Researcher: The target is a KorB domain, with this sequence: MLSPFGKVIRSARIQTSTTLTQLANFLNVSVSFLSAVENGRKPVPSTWRGKAEEFFSQHGLKADFSKEIALSSKQINLDGLPTQTANVLSRVSAVNFQRLSDDRVKEFLEALDKLEKEQNK

The starting minibinder is: SSAEEEEARRLEREYRIDKADFEQLQEERRRAKAAGEDGVEEVSLAVAMAEKTFKSVEKRYLKAKRKAQ

The two are predicted to dock like this:
């Protein structure tokens, strides 16, 4: 089963007609390692943030994989983030979402979606 | 042209990429075996998964191609 990262990367490779070898060479990893990451057998290296987008930009596709990398790596890299952003992410990580109802989790995600849309206005 | 022809062309592109991925992994496995490298088991798993993916898309592509005729 493809990871969240694997799904978006495979779709992007199909759209740009690029192969595992081309992307693996760009990321400086073996074809089999990239395949394992795409299929969720290995975690996505945090150092790939930005690099995958750079590769596809060079092949004519503008994309942002930040959410899929975070979900597939089970971590969010705080390096280079403003202090307020890092504090907010730390506060969110303290929430035990397993103890919240599905409706409460949905409300939280919808609030985040609304804020993202407001920022792009 | 029709929606069925567009679907067949989309699946053909997907099939071509998945087949290339499978072939590239097969070559990596062959090279690793010849060189006695560690990780042959991992690349063999990747080959098996790529084969399953490529054959699944092939089946869908051939079905879509027939519908488009």

Modeller: All structures and outcomes here are computed predictions, not measurements.

Researcher: Does the binder's Asp21Asn variant bind more tightly than the starting design?

Modeller: No, it is predicted to bind far less tightly. Asp21 forms a salt bridge with target Arg13, lies against target Leu20 and hydrogen-bonds to its backbone. With asparagine, no reliable pose emerges. The two side chains are similar in shape, so the lost negative charge is the likely cause.

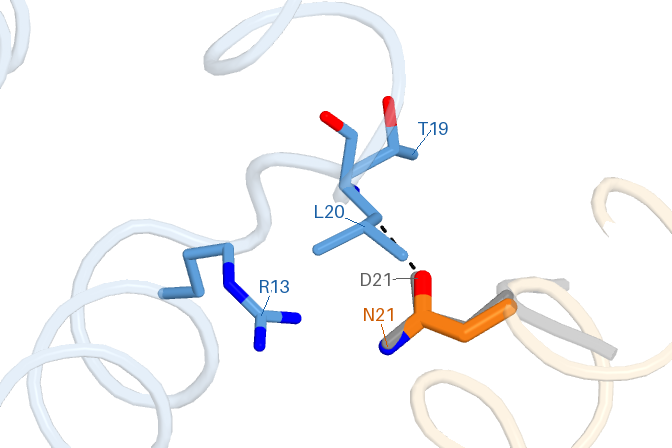
Asp21Asn, with the old side chain gray, the new one orange, and target Arg13, Thr19 and Leu20 blue. Throughout, dashed lines are the polar contacts of just the one model drawn; a bond that most other predictions lack is treated as absent in the text.

Researcher: Does Glu28Asp reduce the binder's hold?

Modeller: No, the predicted hold becomes firmer, making this the current lead. Glu28 hydrogen-bonds to target Ser32 and the backbone of Val31 and Ser32, whereas the shorter aspartate only grazes Val31. Binder Gln24 loses hydrogen bonds to target Thr19 and the Thr21 backbone, and binder Ile17 shifts from target Ile14 to Thr18. These contacts don't explain the gain.

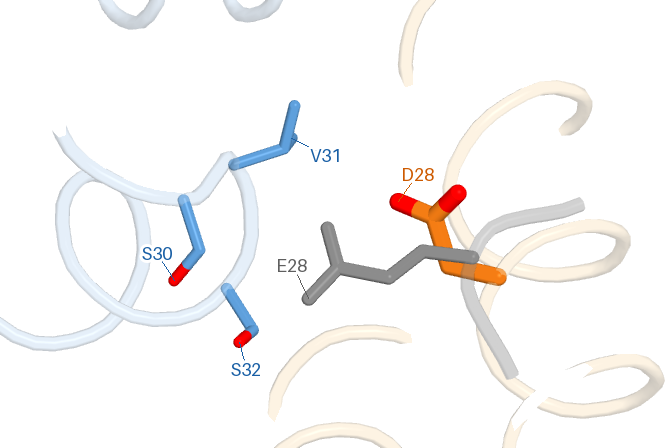
Glu28Asp beside target Ser30, Val31 and Ser32.

Researcher: What does Gln24Gly+Ala46Met do to binding?

Modeller: Predicted binding becomes stronger, and both edits join the current lead. Position 24 has little contact before or after. Ala46 hardly reaches target Ser35 and Arg41, while the long, flexible methionine rests against both and Ala36. Binder Leu25 gains packing against target Leu20 and Ser35, and binder Ile17 returns from target Thr18 to Ile14. Filling space at 46 plausibly helps, but neither edit is tested alone.

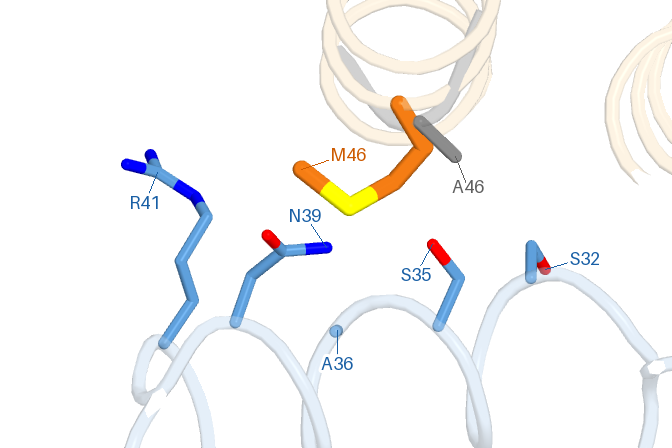
Ala46Met among target Ser32, Ser35, Ala36, Asn39 and Arg41.

Researcher: Assess whether Asp21Ile damages binding.

Modeller: It does; modelled binding suffers badly, with no dependable pose. Isoleucine's nonpolar side chain can neither pair with target Arg13 nor hydrogen-bond to the Leu20 backbone, which suggests that hydrophobic bulk cannot replace those bonds.

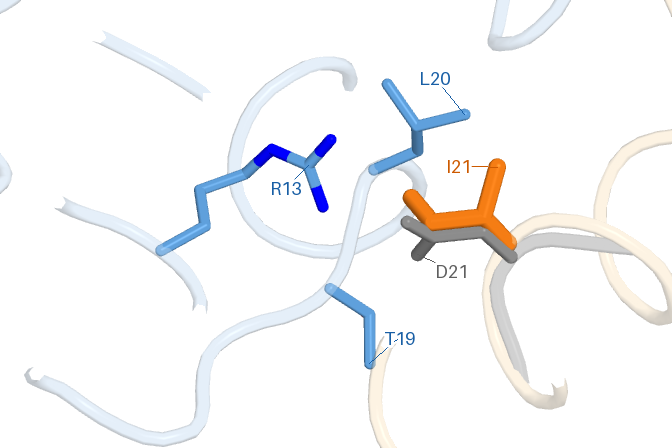
Asp21Ile, laid onto the earlier design's pose, with target Arg13, Thr19 and Leu20.

Researcher: Is Met46Gln better, worse or a tie?

Modeller: A predicted tie, so methionine stays. Glutamine keeps the packing against target Ser35 and Ala36, loses it against Arg41, and adds hydrogen bonds to Ser35, Asn39 and the Ala36 backbone. Those bonds may only offset the lost packing and the cost of taking an amide out of water.

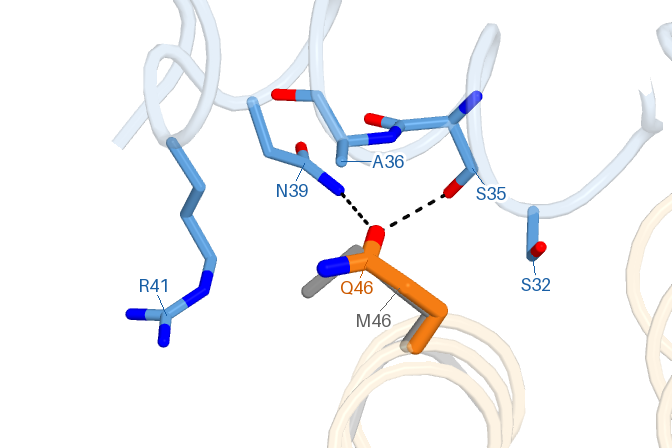
Met46Gln with target Ser32, Ser35, Ala36, Asn39 and Arg41.

Researcher: Does Glu14Asp+Asp21Asn bind more tightly than the current lead?

Modeller: No, far less tightly in the prediction, and its placement is uncertain. In the current lead, Glu14 pairs with target Arg10 and touches Ile14, while Asp21 pairs with target Arg13. Asp21Asn alone is very damaging in the starting design, so it could account for this whatever the shorter acid at 14 does.

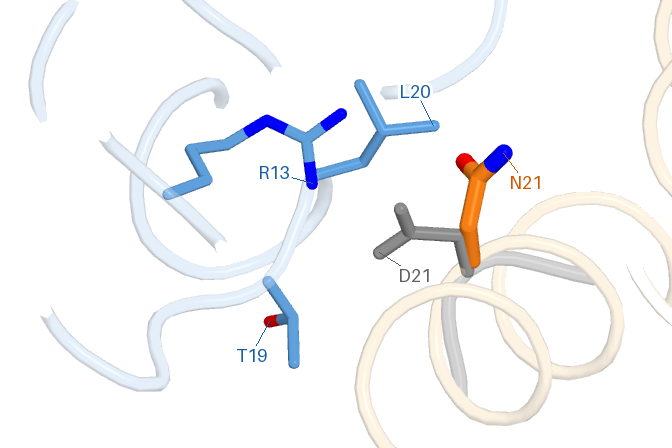
Asp21Asn in this variant, overlaid on the earlier design's pose, with target Arg13, Thr19 and Leu20.

Researcher: Does Val43Ala loosen the hold?

Modeller: No, the computed hold is firmer, and the edit joins the current lead. Valine, on the binder's second helix, presses against target Ser32, which alanine only brushes. Alanine may relieve crowding or suit the helix better than branched valine, though the contacts establish neither.

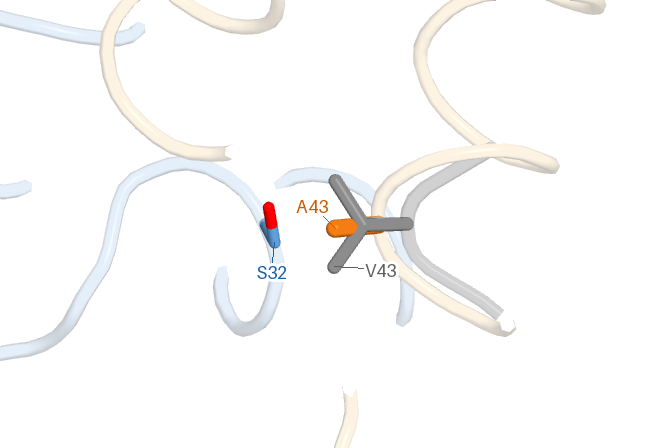
Val43Ala next to target Ser32.

Researcher: What consequence does Arg13Lys in the binder have?

Modeller: Essentially none for predicted binding, so it isn't kept. The arginine skims target Ile14. Lysine lies against target Ile14 and Ser17 and hydrogen-bonds to the Ile14 and Gln15 backbone, but pinning down a flexible side chain may cost what those contacts return.

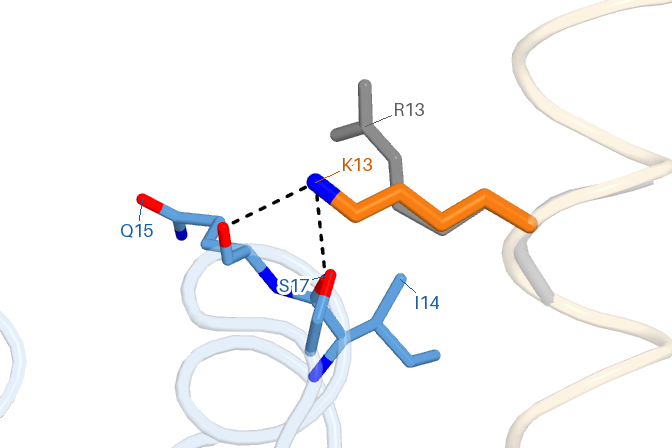
Binder Arg13Lys with target Ile14, Gln15 and Ser17.

Researcher: Does Gly24Phe+Asp28Ser damage binding?

Modeller: It does; predicted binding suffers greatly. Gly24 scarcely meets target Thr21 and Val31, while phenylalanine sits against Thr19 and Thr21. In the current lead, Asp28 now packs against target Val31 and hydrogen-bonds to Ser32 and its backbone; serine only grazes both. Losing those bonds may be responsible, or the bulky ring may hold the helix away. This variant can't separate the two.

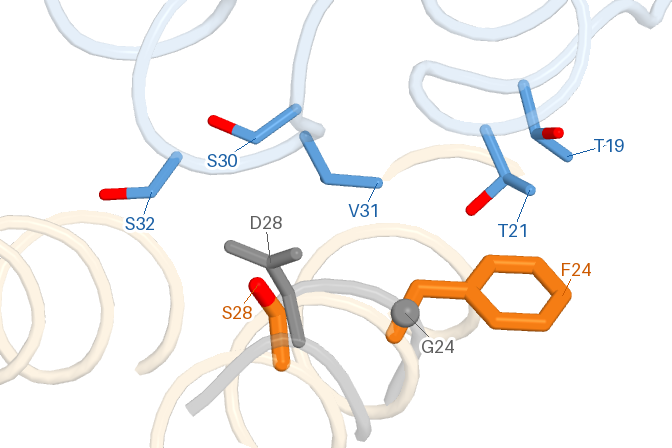
Gly24Phe+Asp28Ser with target Thr19, Thr21, Ser30, Val31 and Ser32.

Researcher: Tag binder Arg10Lys as better, worse or a tie.

Modeller: A computed tie, and arginine stays. Neither side chain makes lasting contact with the target, and the charge is preserved.

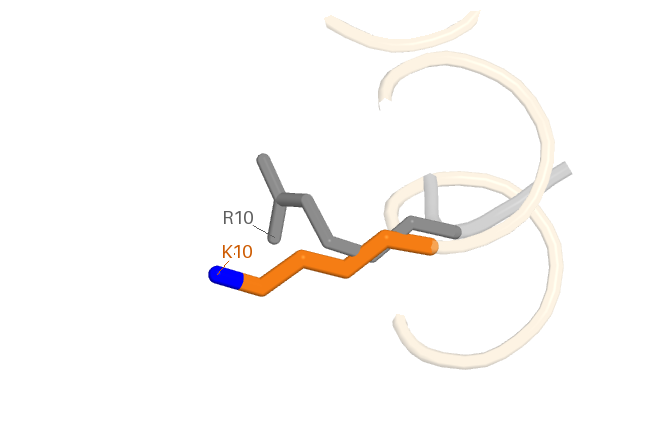
Binder Arg10Lys, with no target residue close enough to draw.

Researcher: Does the Ser2Pro variant bind more tightly than the current lead?

Modeller: No, it is expected to bind about as tightly, and isn't kept. Neither residue steadily touches the target, and proline is often tolerated at the start of a helix.

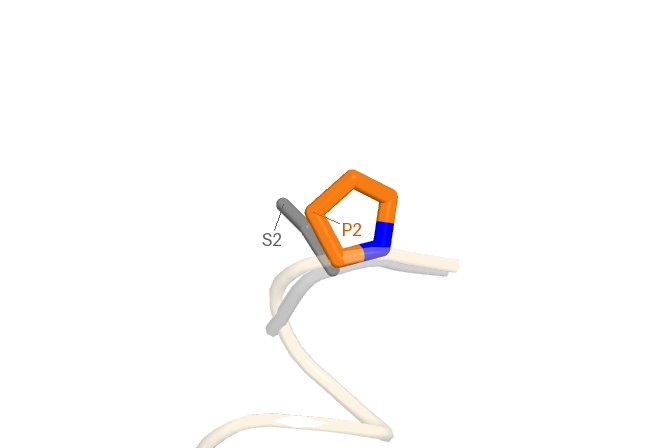
Ser2Pro, with no target residue within drawing range.

Researcher: Does binder Arg13Val reduce the hold?

Modeller: No, the modelled hold is about the same, so the current lead stands. Valine brushes target Ile14, as arginine does, and also Ser17, while binder Ile17 loses its packing against target Ile14. A positive charge at binder position 13 appears dispensable.

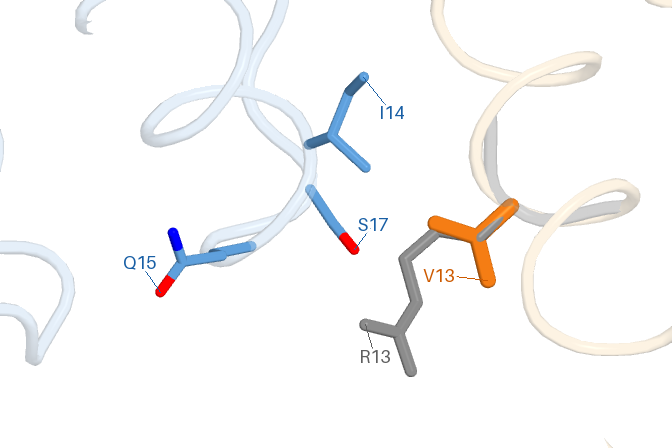
Binder Arg13Val near target Ile14, Gln15 and Ser17.

Researcher: How does Glu14Ala+Ile17Val affect binding?

Modeller: Predicted binding is practically unchanged, and neither edit is kept. Alanine gives up the salt bridge and packing with target Arg10 but still meets Ile14. Valine, like isoleucine, rests on target Ile14 and Ser17. That salt bridge seems optional, perhaps because binder Asp18 also pairs with target Arg10.

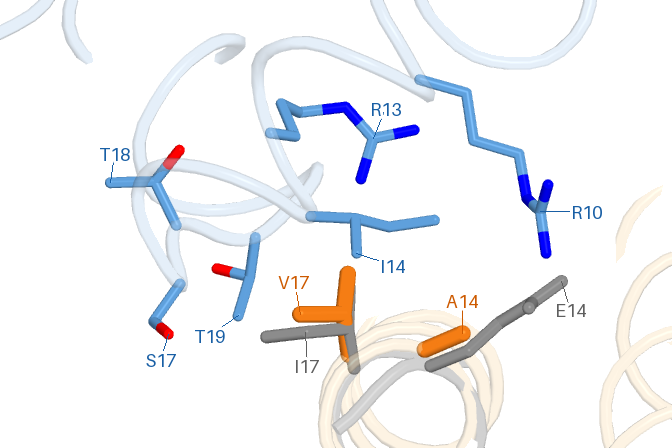
Glu14Ala+Ile17Val with target Arg10, Arg13, Ile14 and Ser17 to Thr19.

Researcher: Assess whether Asp18Gly+Asp21Asn harms binding.

Modeller: It does; computed binding suffers severely, with no trustworthy pose. The edits remove the charges that pair with target Arg10 and Arg13, and glycine may also loosen the helix. With Asp21Asn present, Asp18's own importance remains unknown.

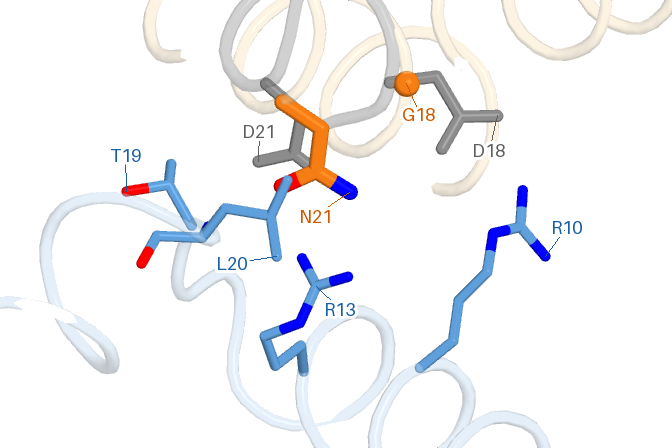
Asp21Asn in this variant, placed on the earlier design's pose, with target Arg10, Arg13, Thr19 and Leu20.

Researcher: Is Ile17Leu+Met46Tyr better, worse or a tie?

Modeller: Worse, by prediction, so both are dropped. Leucine keeps contact with target Ile14 but trades Ser17 for target Arg13 and Thr19. Tyrosine meets the same target residues as methionine. Elsewhere, binder Leu25 loses packing and Asp28 a hydrogen bond, both with target Ser32, and binder Glu42 loses its salt bridge to target Arg41. The rigid ring or the reshaped side chain at 17 may nudge the binder out of position.

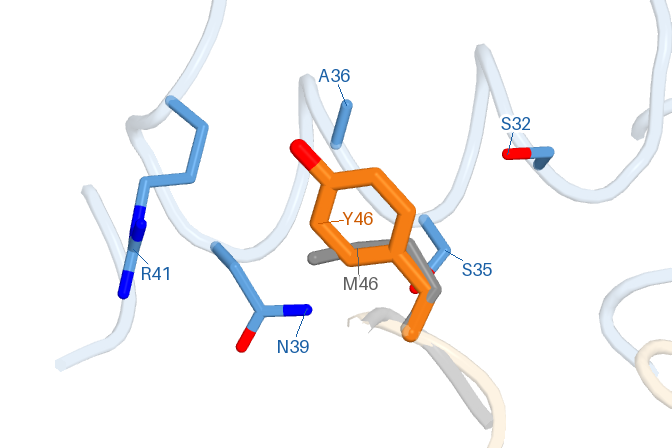
Met46Tyr among target Ser32, Ser35, Ala36, Asn39 and Arg41.

Researcher: Does the binder's Arg13Gln variant bind more tightly than the current lead?

Modeller: No, about as tightly in the prediction, so arginine stays. Where arginine only skims target Ile14, glutamine packs against it and hydrogen-bonds to its backbone and to target Ser17. As with lysine, extra contacts here seem to add little.

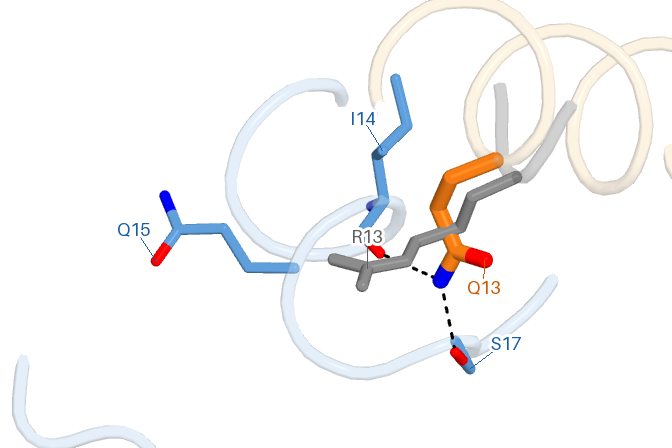
Binder Arg13Gln beside target Ile14, Gln15 and Ser17.

Researcher: Which design is best overall?

Modeller: The one carrying Gln24Gly+Glu28Asp+Val43Ala+Ala46Met. It is predicted to bind far better than the starting design, with a confidently modelled interface.

Its sequence is: SSAEEEEARRLEREYRIDKADFEGLQEDRRRAKAAGEDGVEEASLMVAMAEKTFKSVEKRYLKAKRKAQ

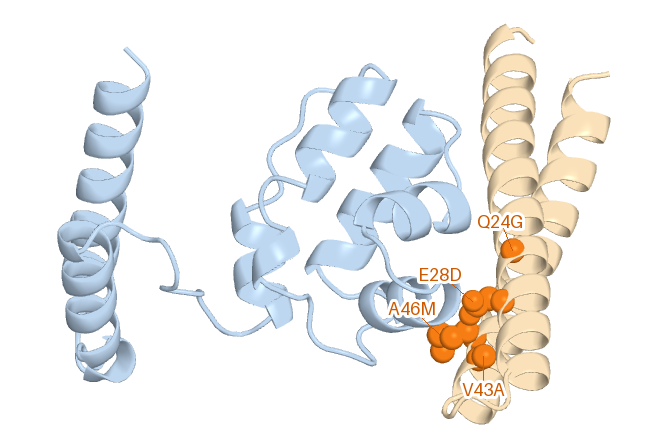
The final complex, with the target pale blue, the binder pale orange and side chains that differ from the start as orange spheres.

Researcher: What does this target want from a binder?

Modeller: The predictions most clearly favor aspartate at binder position 21, engaging target Arg13 and the Leu20 backbone. Along the same helix, they prefer aspartate to glutamate at 28, beside target Val31 and Ser32. Binder Ile17 and Leu25 supply hydrophobic packing, and acids at 14 and 18 face target Arg10, though the one at 14 appears replaceable.

On the second helix, they favor a small alanine at 43 and accept a flexible methionine or glutamine at 46, against target Ser35 and Ala36. Binder Glu42 pairs with target Arg41 and Lys42, while binder Leu45 and Met49 cover target Arg41 and Asn39, although no edit tests these three. Binder positions 2, 10 and 13 are indifferent to the edits tried.

Above all, the predictions argue against replacing Asp21. They also disfavor Gly24Phe+Asp28Ser and, less strongly, Ile17Leu+Met46Tyr. Both pairs introduce an aromatic ring and lose hydrogen bonding to target Ser32, though neither ring can be blamed alone.